User: The target is a leucine-rich repeat protein from Enterobacteriaceae, possibly a single domain of it: MFDLIKHLNEKNIDYTVSDIGNITVFGDLHLRNRGVDALPNNLTVGGRLDLSGNPITKLPESLSVYHTLDLCDSCITEIPDNLEVVEGDLLLCYTPITRLPDNLEVGGDLRISDTPITTLPENLFVRGVLCVRGTRITKLPESLIAAAVIW
The starting design is a 67-residue minibinder: RINILWLDDDGGFIAIDRDTGEETTATLAADVTVTDENIDDYIFRLEEVDGDFVLFFRYRDSDEWLQ
Where do they meet?

Advisor: The binder's first strand pairs with the target's last strand around V149. Binder strand 4 and nearby loops lie across a polar target surface that includes R48, D89, D109, R111 and R133. Every structure and effect here is predicted, and none rests on measured binding. Each step changes the best binder so far, called the reference.

User: What does Y42F do? Binder Y42, in strand 4, makes a backbone hydrogen bond to target R111.

Advisor: It is expected to enhance affinity and becomes the reference. F42 keeps that bond, which needs no hydroxyl. The contacts don't explain the gain.

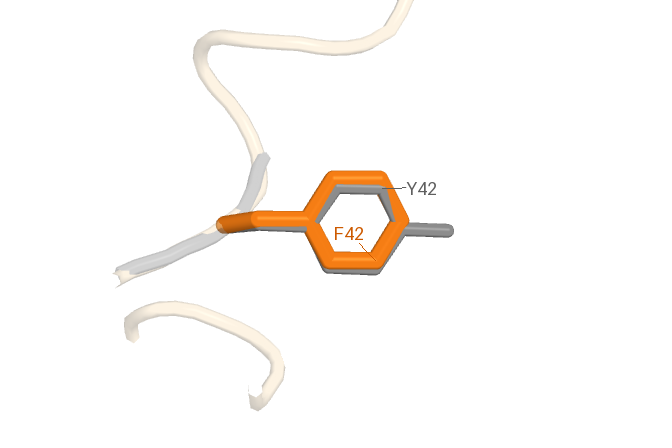
Y42F, with the old side chain gray and the new one orange; target residues, blue in these close-ups, are too distant to appear here. Here and below, any dashes link polar atoms that lie close in one sampled model; the discussion ignores those that don't recur across predictions.

User: And N3Y/L46F? Binder N3, in strand 1, pairs through its backbone with target V149, and L46, in strand 4, rests on target A148.

Advisor: This pair is expected to enhance affinity too, so it is carried forward. Both contacts persist, although binder I2 leaves target A148 and binder R18 loses its hydrogen bond to target L140. The larger F46 may cover the small alanine better, but neither change is tested alone.

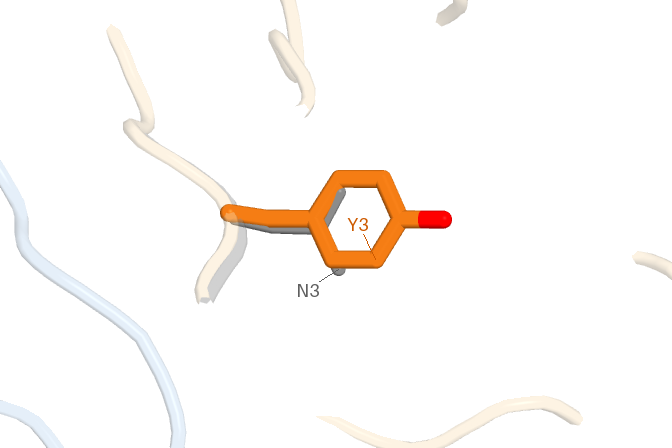
N3Y, with no target residue near enough to draw.

User: What about L5F/I43P? Binder L5, in strand 1, touches target A148 and I150 and pairs with V149 and W151. Binder I43, in strand 4, lies against target D89, L91 and D109.

Advisor: A large reduction in affinity is expected, and the reference stays. No reliable binding arrangement emerges, so the new contacts are unknown. Phenylalanine could crowd the paired strands, while proline, lacking a backbone NH, could distort strand 4.

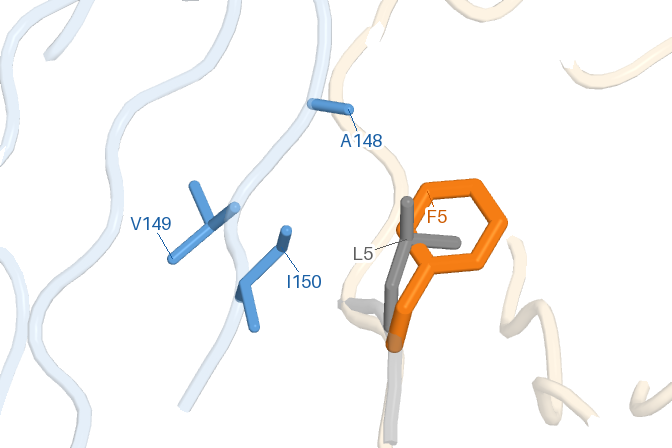
L5F beside target A148, V149 and I150.

User: How does Y3R/L5G fare? Both binder positions pair with the target's last strand, and L5 adds side-chain packing.

Advisor: It is expected to reduce affinity sharply and is dropped. The model cannot place this binder with confidence, so any explanation is tentative. Glycine removes the leucine's packing and loosens the backbone, though R3 may contribute as well.

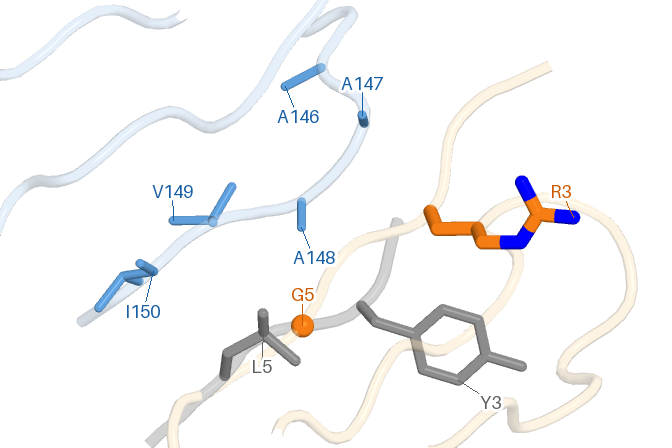
L5G and Y3R near target residues A146 to I150.

User: And L5V/F46M? Both original binder side chains touch target A148, and L5 also reaches I150.

Advisor: Affinity is expected to fall steeply, so neither is kept. V5 retains the strand pairing and target I150 but misses A148, which M46 still touches. Binder F13 loses target I150, while binder F44 gains target R111. Backbone pairing apparently cannot make up for poorer packing around it.

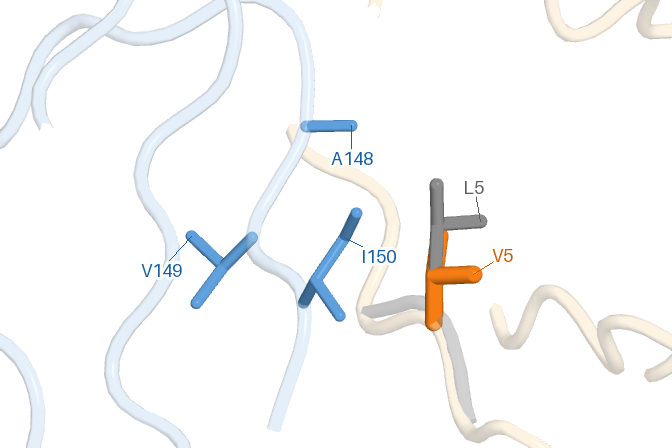
L5V with target A148, V149 and I150.

User: What happens with I4T/F13Y? Binder I4, in strand 1, sits against target V149 and W151, and F13, in strand 2, against target I150.

Advisor: The step is expected to reduce affinity greatly and is set aside. T4 keeps only W151, Y13 has no lasting target contact, and binder L5 loses its backbone bond to W151. The salt bridge to target R133 passes from binder D36 to D40. Both changes add hydroxyls, which probably suit this hydrophobic patch poorly.

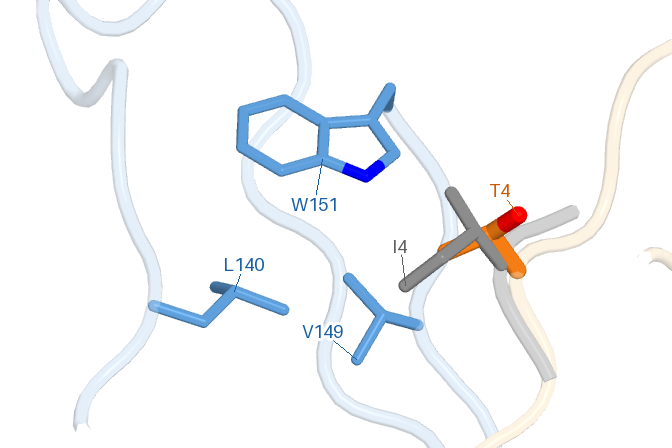
I4T near target L140, V149 and W151.

User: How about I2A/R58K? Binder I2, just before strand 1, touches target L144. Binder R58, in strand 5, forms a salt bridge with target D89, close to the like-charged target R48.

Advisor: Here a large loss of affinity is expected, leaving the reference in place. A2 only grazes target A146 and A147, K58 hardly reaches D89, and binder I4 loses target W151. Alanine seems too small, and lysine may not replace arginine's broad charged tip, but their effects can't be separated.

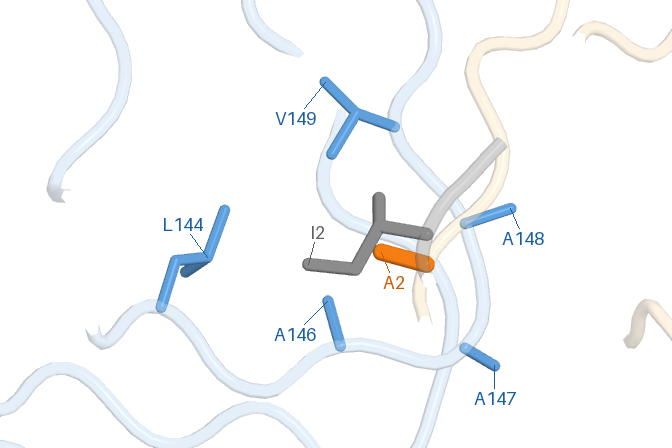
I2A beside target L144 and A146 to V149.

User: What of I2L/F44M? Binder I2 touches target L144. Binder F44, in strand 4, lies on target V129 and I150, with a backbone hydrogen bond to D109.

Advisor: These changes are expected to enhance affinity, and both enter the reference. L2 trades L144 for target A146, A148 and V149, and M44 keeps the phenylalanine's contacts. Binder I39 replaces F13 against target I150, and binder D40 no longer sits near the like-charged target D114. Leucine's shape and methionine's flexibility may let the surfaces settle together better.

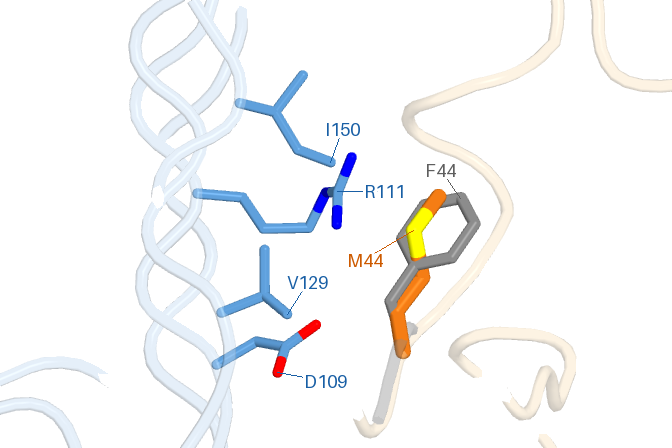
F44M among target D109, R111, V129 and I150.

User: And W6R/F42Y? Binder W6, in strand 1, now has no stable target contact, and F42 bonds to target R111 through its backbone.

Advisor: Expected affinity is about the same, so the reference stands. R6 also finds no steady partner and Y42 keeps the bond, though binder L5 loses its bond to target W151. Restoring tyrosine costs nothing evident in this pair, so the advantage of F42 may depend on context.

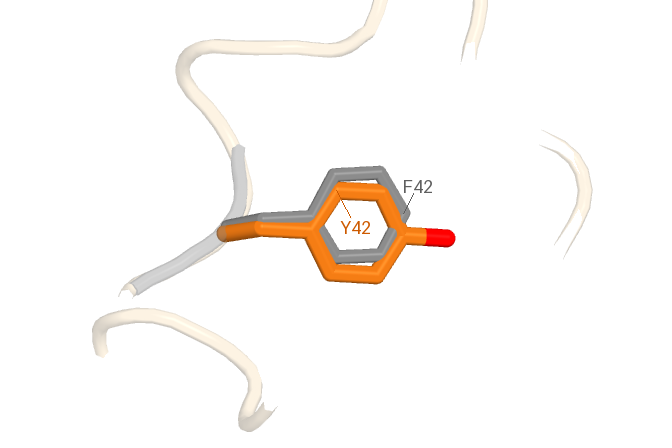
F42Y, with no target residue within drawing range.

User: What does I39V/S62D do? In the binder's loops, I39 touches target R133 and I150 and makes a backbone bond to R111, while S62 just brushes target R48.

Advisor: It is expected to leave affinity essentially unchanged and is not adopted. V39 keeps the backbone bond but loses the packing, and D62 remains marginal to R48. That packing appears dispensable, unless D62 offsets its loss.

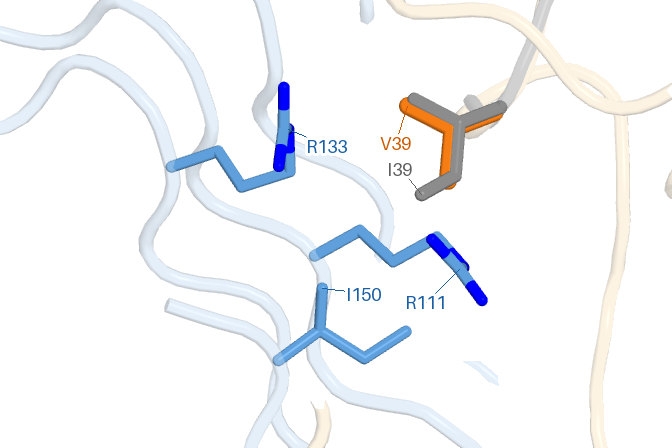
I39V near target R111, R133 and I150.

User: And S62D/D63E? Binder S62 skims target R48, and its loop neighbor D63 forms a salt bridge with it.

Advisor: Again, little difference in affinity is expected, and the reference holds. D62 scarcely meets R48, while E63 loses the bridge and approaches the like-charged target D28. This edge of the interface seems forgiving.

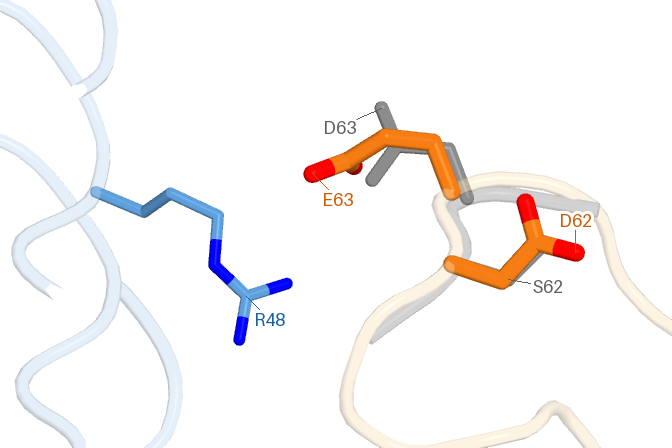
D63E and S62D beside target R48.

User: How does L5I/R60Y turn out? Binder L5 packs against target A148 and I150. Binder R60, in a loop, forms a salt bridge with target D70, touches C72 and L91, and makes a backbone bond to R48.

Advisor: It is expected to reduce affinity substantially and is discarded. I5 keeps the strand pairing and A148, but both it and binder I39 lose target I150. Y60 holds R48 and L91 but gives up D70 and C72. The lost charge pair and isoleucine's different branching are both plausible causes.

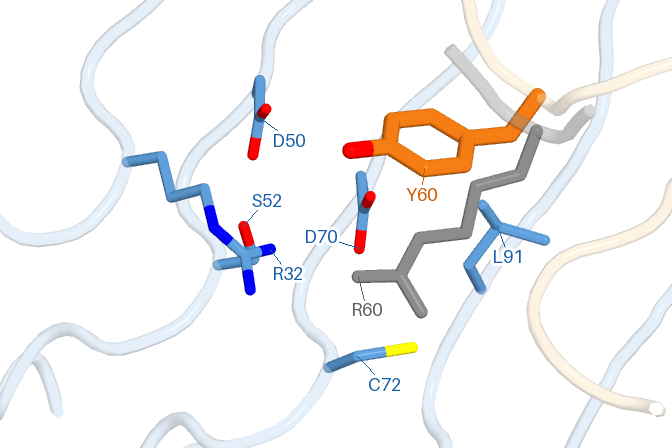
R60Y with target residues including D70, C72 and L91.

User: What about D36Q/D40W? These binder loop aspartates form salt bridges, D36 with target R133 and D40 with target R111. D40 also hydrogen-bonds to target Y94 and S113 and touches C93.

Advisor: A steep drop in affinity is expected, so the aspartates stay. Q36 still hydrogen-bonds to R133, but W40 merely leans on Y94. Binder I39 loses its packing and L5 its bond to target W151. Neutral side chains likely serve these two arginines poorly, and tryptophan cannot reproduce the carboxylate's network.

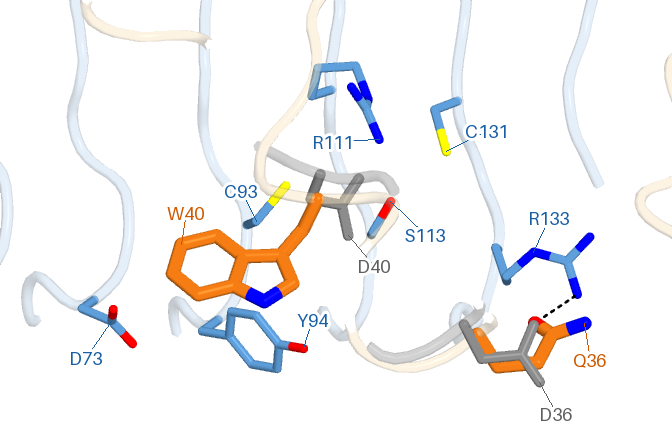
D40W and D36Q near target Y94, R111, S113 and R133.

User: And R18E/M44F? Binder R18, in a loop, lightly touches target L140, P141 and E142. Binder M44 lies on target V129 and I150, its backbone bonded to D109.

Advisor: The pair is expected to reduce affinity and is not retained. E18 has no persistent contact, and F44 keeps the methionine's partners. Binder F13 returns to target I150, and binder D40 again nears target D114. That fits a preference for methionine, although repulsion between E18 and target E142 could also matter.

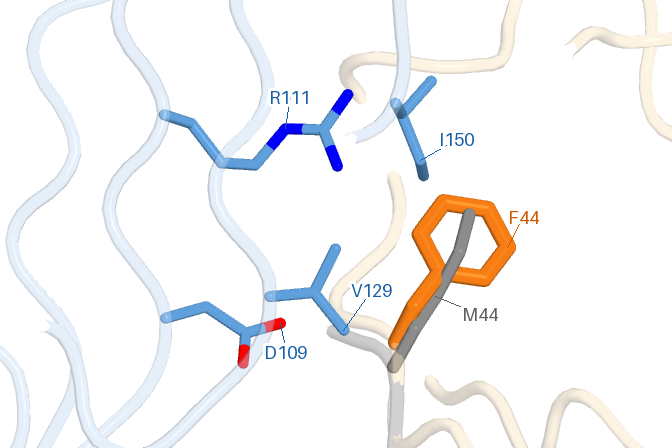
M44F among target D109, R111, V129 and I150.

User: How about L2Y/D63Q? Binder L2 nestles against target A146, A148 and V149, and D63 pairs its charge with target R48.

Advisor: Reduced affinity is expected, and the reference remains. Y2 keeps V149 but shifts to target L140 and L144, and Q63 barely reaches R48. Binder R45 gains a salt bridge to target D89, while binder L5 loses its bond to target W151. Since losing the R48 bridge is tolerated with S62D/D63E, the bulky tyrosine is the likelier cause.

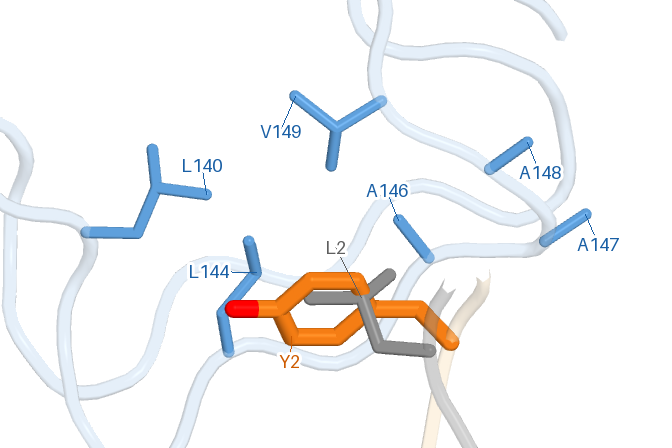
L2Y near target L140, L144, A146, A148 and V149.

User: What happens with D40E/F46L? Binder D40 engages target C93, Y94, R111 and S113, and F46 covers target A148.

Advisor: Together they are expected to reduce affinity greatly, so neither is taken up. E40 keeps C93, R111 and S113 but loses Y94, and L46 only grazes target A147 and A148. Binder M44 loses target V129, and L5 its bond to target W151. The longer acid may fit the polar network badly, and the leucine may leave A148 underpacked.

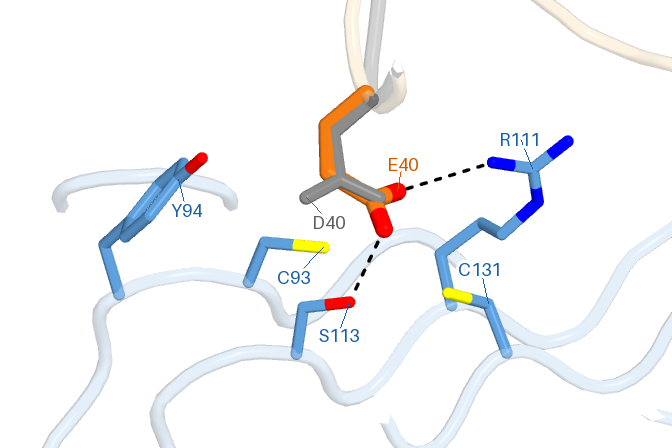
D40E with target C93, Y94, R111 and S113.

User: Which design is best overall, and what does this target want?

Advisor: The best carries I2L/N3Y/Y42F/F44M/L46F. Its interface is confidently modelled, and it is expected to enhance affinity greatly over the start.
Its sequence: RLYILWLDDDGGFIAIDRDTGEETTATLAADVTVTDENIDDFIMRFEEVDGDFVLFFRYRDSDEWLQ

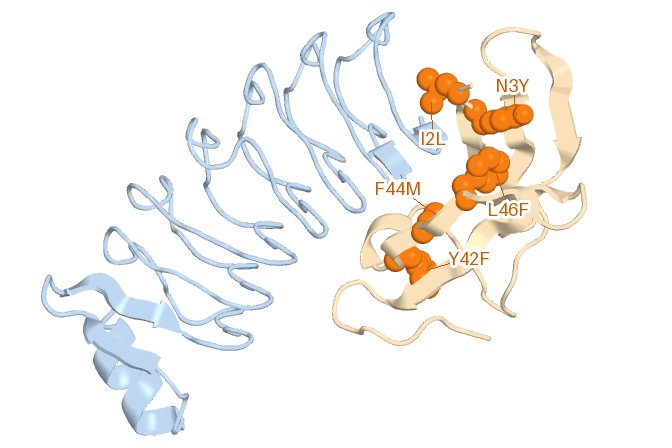
The final complex, with the target pale blue, the binder pale orange and the changed side chains as orange spheres.

The predictions favor a binder strand paired with target V149 and W151 and surrounded by well-fitted hydrophobic side chains. On the binder, that means leucine at 2 and 5, isoleucine at 4, methionine at 44 against target V129 and I150, and phenylalanine at 46 over target A148. On the polar surface they favor matching charges: binder D36 with target R133, D40 with R111, R58 with D89, and R60 with D70. Binder positions 6, 39, 62 and 63 look more tolerant.

Most of this evidence comes from paired changes, so individual preferences are inferences. With that limit, the predictions argue against replacing binder L5, adding hydroxyls to the hydrophobic patch, putting proline in strand 4, using very small or bulky residues at 2, and neutralizing or reshaping the central salt bridges.